The target is competence protein TfoX from Hyphomicrobiales.

Target sequence: MDHEHLRDLFAGMPRLSIRRMFGGVGLYSDGVVFALGAFDEIWIKVDAEVQPLFEQAGSRPFRYRGKNRDVQLPYWSLPDAALDDPDEALKWGRLGLAASLRAPKRASKAKRSRKSAPQPA

Starting minibinder sequence: DEEEEIKEAVDAFVEYLKSIEKNGDYSAESKKKLQKLAEEVLKEARKRGNEPDFLYVMILYADFMREIQ

Predicted starting complex, target first:
């Protein structure tokens, strides 16, 4: 996936940044990940609020079937109509950003509940 | 079996990630080990074209990095 193409495609996102991630990329707006790119595909963060829009657009969810795992992750493919249309890509990117902002952070609970920890002396 | 080995590597990554979360061990040593496990999976998955294994580990790693920032 060409970073220049991604930058042009999502240029409307506020303070867009693209970070390399093991040969794929993370797409961030104001430091919040809203999409991931790998294998010439773009995957958008999705939650229950926006999922019906992705379904209506013919997007597909990411599902992983491993040896002992069968899970659906909260990422859906960027609808095909948006792949070369920055106005459409912005629409879906904004939905992904909103879903990412609504998502709870796992570590924030542990961070807030840590009052003191025994330290090895 | 090469496909079986990749799936086992994915499981090792996921189980270590779960142990970090369960134990609250976000030390630099734990993060470094998690990164090495991810690199092992992602290198092999890319080489063999195992897109689902690559994406799964990449998504989980991105979410983990989001948590600790």
């Amino acid at each position: 996936m060409d970073h220049e193409h991604l930058r042009d495609l999502f240029a409307g996102m506020p303070r867009l940044s693209i970070r390399r991630m093991f040969g794929g990329v993370g797409l961030y707006s104001d430091g919040v990940v809203f999409a991931l790119g790998a294998f010439d595909e773009i995957w958008i963060k999705v939650d229950a609020e926006v999922q019906p829009l992705f379904e209506q657009a013919g997007s597909r969810p990411f599902r992983y079937r491993g040896k002992n795992r069968d899970v659906q992750l909260p990422y859906w493919s960027l609808p095909d109509a948006a792949l070369d249309d920055p106005d459409e890509a912005l629409k879906w990117g904004r939905l992904g950003l909103a879903a990412s902002l609504r998502a709870p952070k796992r570590a924030s609970k542990a961070k807030r509940s840590r009052k003191s920890a025994p330290q090895p002396a | 079996d090469e496909e079986e080995e990749i799936k086992e590597a994915v499981d090792a990554f996921v189980e270590y990630l779960k142990s970090i979360e369960k134990n609250g061990d976000y030390s630099a040593e734990s993060k470094k080990k998690l990164q090495k496990l991810a690199e092992e999976v992602l290198k092999e998955a890319r080489k063999r074209g195992n897109e689902p294994d690559f994406l799964y580990v990449m998504i989980l790693y991105a979410d983990f990095m989001r948590e600790i920032q």

Every structure and binding outcome described here comes from computation rather than experiment.

## Mutant 1

The binder's loop residue Gly24 makes a backbone hydrogen bond to target Arg114, while its Ala62, in helix 3, rests on target Met21 and Leu36. With G24E and A62V, is predicted binding tightened or loosened?

Result: Tightened, by the look of it, and both edits are carried forward. Binder Val62 adds target Val33 to its partners, while Glu24 only grazes target Lys109 and Ser113. Fuller hydrophobic packing may explain the gain, though neither edit is tested alone.

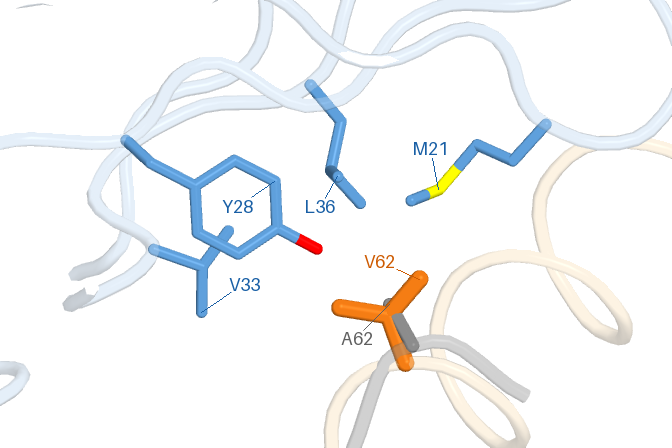
A62V beside target Met21, Tyr28, Val33 and Leu36, with the old side chain gray, the new one orange and target residues blue. In every panel, a dashed line is a polar contact in that particular model; the text goes by what most predictions agree on, which may be fewer bonds.

## Mutant 2

Binder Glu4, in helix 1, brushes target Lys67, and binder Tyr56, in helix 3, lies against target Phe62, Tyr64, Arg69 and Leu73. What do E4S and Y56N do to the modelled strength of the complex?

Result: They weaken it greatly and are dropped. No reliable binding arrangement is predicted. Losing the well-packed aromatic ring is the likelier cause, but the edits are not separated.

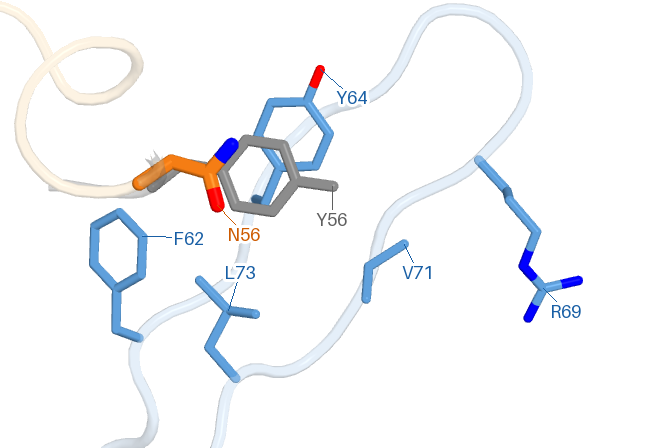
Y56N among target Phe62, Tyr64, Arg69, Val71 and Leu73.

## Mutant 3

Gln69, the binder's last residue, has no consistent target contact. Is Q69L predicted to harm or help the complex?

Result: Harm it, severely, so glutamine stays. The binder can no longer be placed with confidence, which the earlier contacts do not explain.

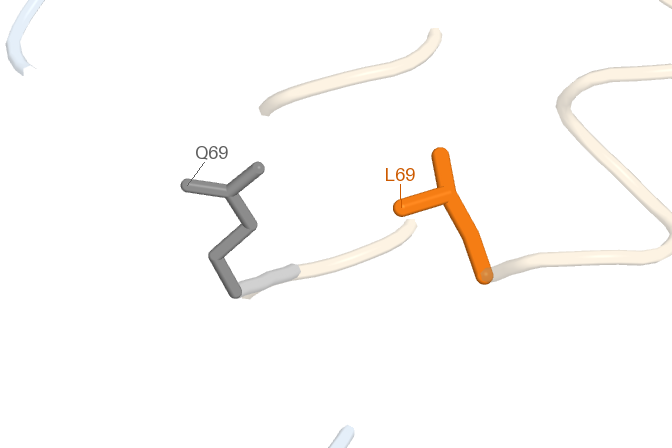
Q69L overlaid on the earlier design's pose, with no target residue near enough to draw.

## Mutant 4

Binder Leu42, in helix 2, touches target Phe22. Binder Arg66, in helix 3, meets target Val33, hydrogen-bonds to Ser100 and sits near Lys105. How does predicted binding shift, if at all, with L42K and R66L?

Result: It shifts far downward, with no dependable complex, and neither edit is kept. Charging a hydrophobic contact, removing hydrogen bonds, or both could be responsible.

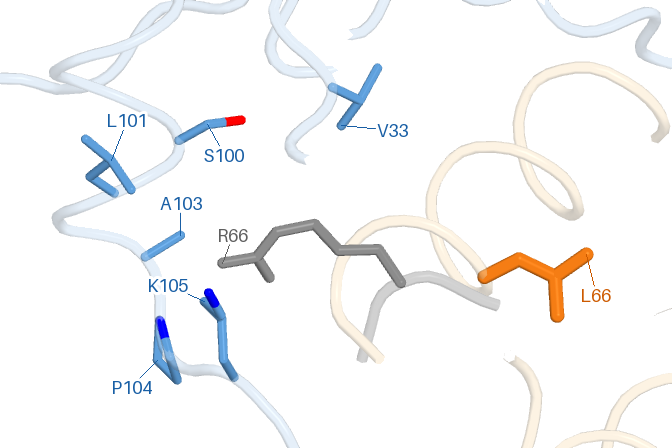
R66L near target Val33, Ser100 and Lys105.

## Mutant 5

Binder Asp63, in helix 3, forms a salt bridge with target Lys45 and a hydrogen bond with target Tyr75. With D63L, is modelled binding tightened or loosened?

Result: Loosened sharply, it appears, so aspartate stays. The binder's placement becomes uncertain, probably because leucine can make neither polar interaction.

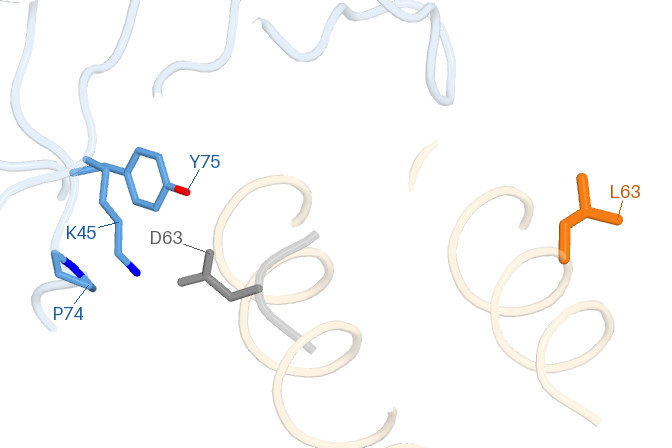
D63L overlaid on the earlier pose, with target Lys45, Pro74 and Tyr75.

## Mutant 6

Binder Tyr56 still nestles among target Phe62, Tyr64, Arg69 and Leu73. What does Y56W do to the predicted strength of the complex?

Result: It weakens it greatly and is discarded. No convincing arrangement emerges. With the asparagine mutant also faring poorly, the site seems to need tyrosine's size and shape, beyond mere aromaticity.

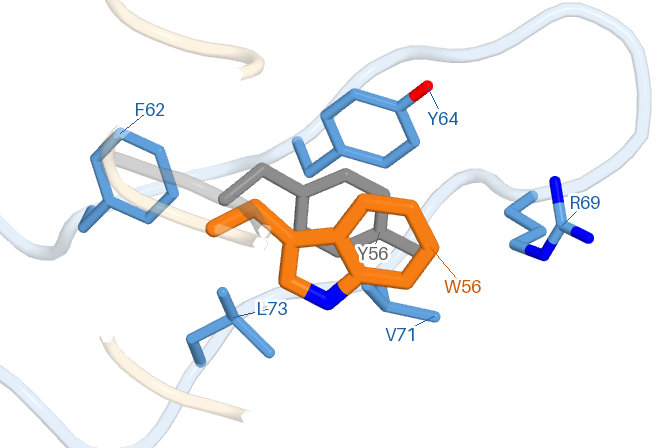
Y56W among target Phe62, Tyr64, Arg69, Val71 and Leu73.

## Mutant 7

Binder Asp53, early in helix 3, touches and hydrogen-bonds to target Tyr64. Is D53N harmful or helpful to the modelled complex?

Result: Neither; it is roughly neutral and is not adopted. Asparagine preserves both interactions, suggesting that the charge matters little.

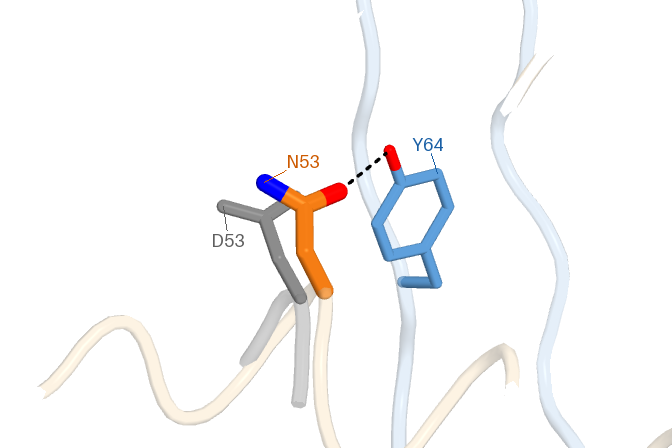
D53N beside target Tyr64.

## Mutant 8

Binder Leu42 leans on Phe22 in a target loop. How does computed binding shift, if at all, with L42D?

Result: It shifts steeply downward, and leucine stays. No trustworthy placement is found. A charge probably suits this aromatic neighbor poorly, which also fits the mutant containing L42K.

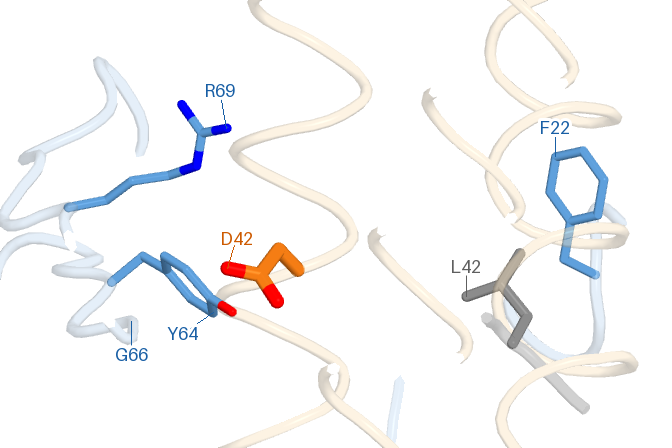
L42D overlaid on the earlier pose, with target Phe22, Tyr64, Gly66 and Arg69.

## Mutant 9

Binder Lys18, in helix 1, lies near the like-charged target Arg69. Binder Glu51, in helix 3, touches target Phe39 close to the like-charged Glu41. With K18E and E51L, is predicted binding tightened or loosened?

Result: Seemingly neither, so the best design so far stands. Glu18 forms a salt bridge with target Arg69, and Leu51 contacts target Ala38 and Phe39. However, binder Phe54 loses target Phe22, so gains and losses may cancel.

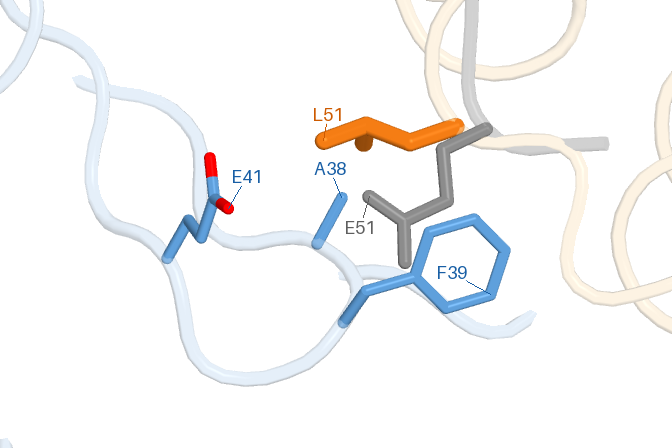
E51L beside target Ala38, Phe39 and Glu41.

## Mutant 10

Binder Glu51 remains next to target Phe39 and Glu41. What does E51F do to the computed strength of the complex?

Result: It weakens it and is dropped. The ring touches target Phe39, but binder Met58, Leu60 and Val62 lose target Val25, Leu73 and Leu36, respectively. A group bulkier than leucine may disturb how helix 3 sits.

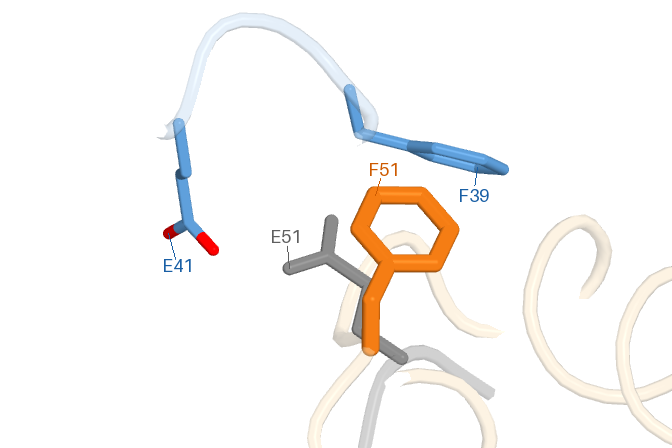
E51F beside target Phe39 and Glu41.

## Mutant 11

Binder Leu55, in helix 3, presses against target Trp43 and Phe62. Is L55M expected to harm or help the complex?

Result: Neither; it is about neutral, and leucine stays. Methionine keeps the same partners, so either hydrophobic side chain seems to serve.

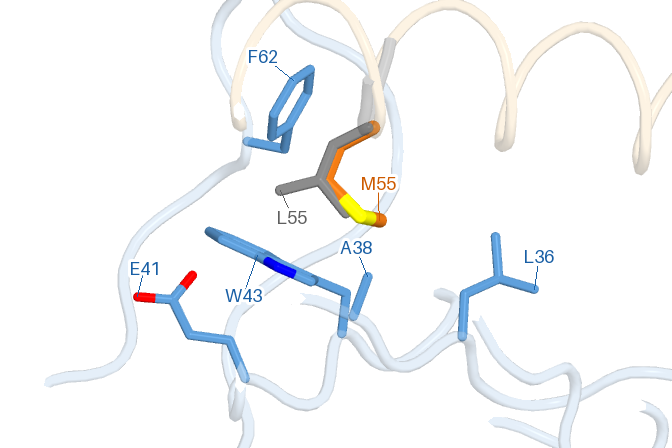
L55M near target Leu36, Trp43 and Phe62.

## Mutant 12

Binder Asp53 still hydrogen-bonds to target Tyr64. How does predicted binding shift, if at all, with D53A?

Result: It shifts upward, and the edit is kept. Alanine only skims target Tyr64, and binder Met58 loses target Gly24 and Val25, so contacts do not explain the gain. Alanine favors helices more than aspartate or asparagine does, which might steady helix 3.

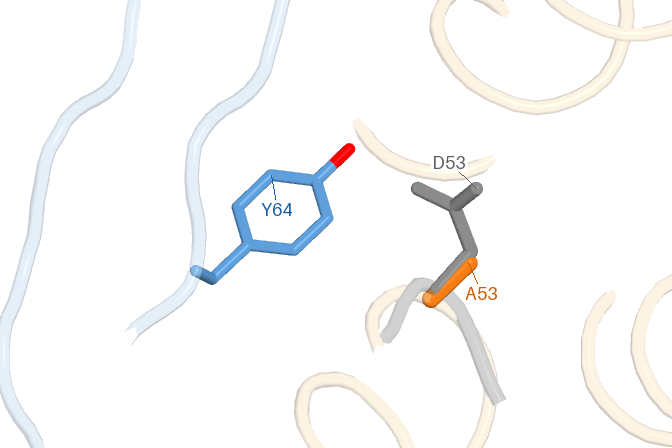
D53A beside target Tyr64.

## Mutant 13

Binder Glu21, in helix 1, forms a salt bridge with target Arg106. With E21Q, is modelled binding tightened or loosened?

Result: Tightened, apparently, and the edit joins the best design so far. Glutamine hardly reaches target Arg106, but binder Met58 regains target Gly24 and Val25, and binder Arg66 meets target Val32. Releasing the salt bridge may let helix 3 settle better.

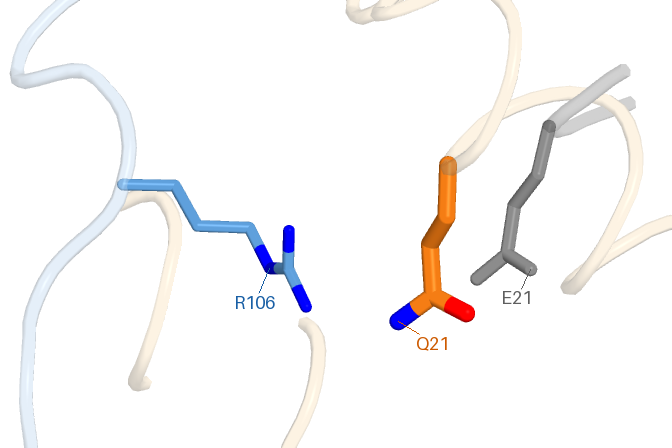
E21Q beside target Arg106.

## Mutant 14

Binder Val10, in helix 1, contacts target Tyr64, while binder Met58, in helix 3, covers target Met21, Gly24, Val25 and Leu36. What do V10I and M58F do to the predicted strength of the complex?

Result: They strengthen it, and both are carried forward. Ile10 only brushes target Tyr64, whereas Phe58 keeps all of methionine's partners. A rigid ring may fill this hydrophobic patch better, though the gain belongs to the pair.

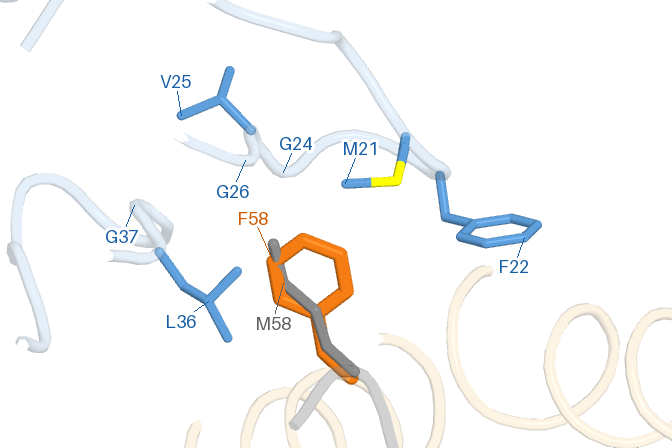
M58F against target Met21, Gly24, Val25 and Leu36.

## Mutant 15

In binder helix 1, Ile10 grazes target Tyr64, and Asp11 forms a salt bridge with target Arg69. Are I10Y and D11Q harmful or helpful to the modelled complex?

Result: Harmful, and both are dropped. Tyr10 scarcely reaches target Arg69, Gln11 has no lasting contact, and binder Val14 and Tyr56 lose that arginine too. The missing charge or the added bulk could be unsettling it.

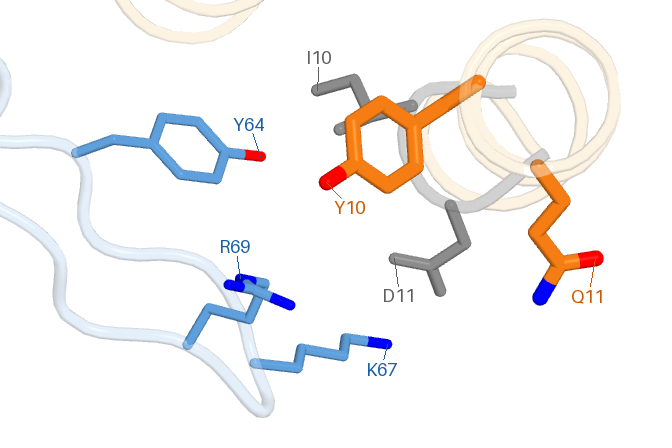
I10Y and D11Q near target Tyr64, Lys67 and Arg69.

## Mutant 16

Binder Lys7, in helix 1, has no stable target contact in the best design so far. How does predicted binding shift, if at all, with K7E?

Result: It doesn't shift appreciably, and lysine stays. Glutamate gains a hydrogen bond to target Tyr64 and a salt bridge with target Arg69, but the cost of shedding water may offset them.

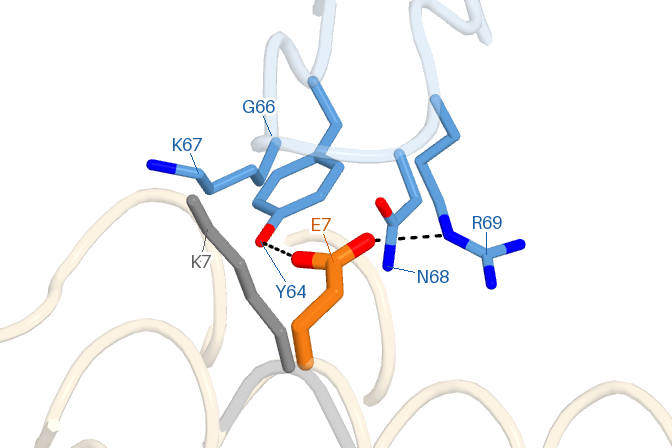
K7E near target Tyr64, Lys67 and Arg69.

## What this target wants

The overall best design is mutant 14, which carries V10I, E21Q, G24E, D53A, M58F and A62V and is predicted to bind far better than the start.

Final sequence: DEEEEIKEAIDAFVEYLKSIQKNEDYSAESKKKLQKLAEEVLKEARKRGNEPAFLYVFILYVDFMREIQ

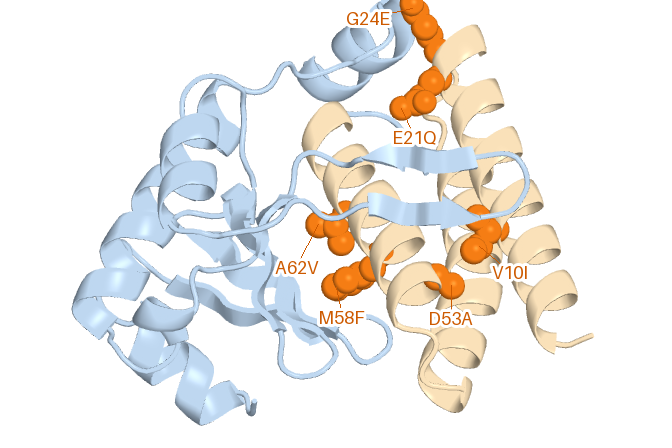
The final complex, with the target pale blue, the binder pale orange and side chains that differ from the start as orange spheres.

The predictions favor a hydrophobic face on binder helix 3. Its Phe58 and Val62, each introduced alongside another edit, cover target Met21 and Leu36. Its Phe54, Leu55 and Ile59 extend that face, with methionine tolerated at 55, and its Tyr56 fits among target Phe62, Tyr64 and Leu73.

Around this core, the models favor binder Leu42 against target Phe22, binder Asp63 paired with target Lys45 and Tyr75, and possibly the binder's Asp11 and Arg66. Alanine at binder position 53 and glutamine at 21 do better than the original acids, so not every polar contact is worth keeping.

On the binder, the predictions argue against a charge at 42, phenylalanine at 51, tryptophan and probably asparagine at 56, and leucine at 63 or 69.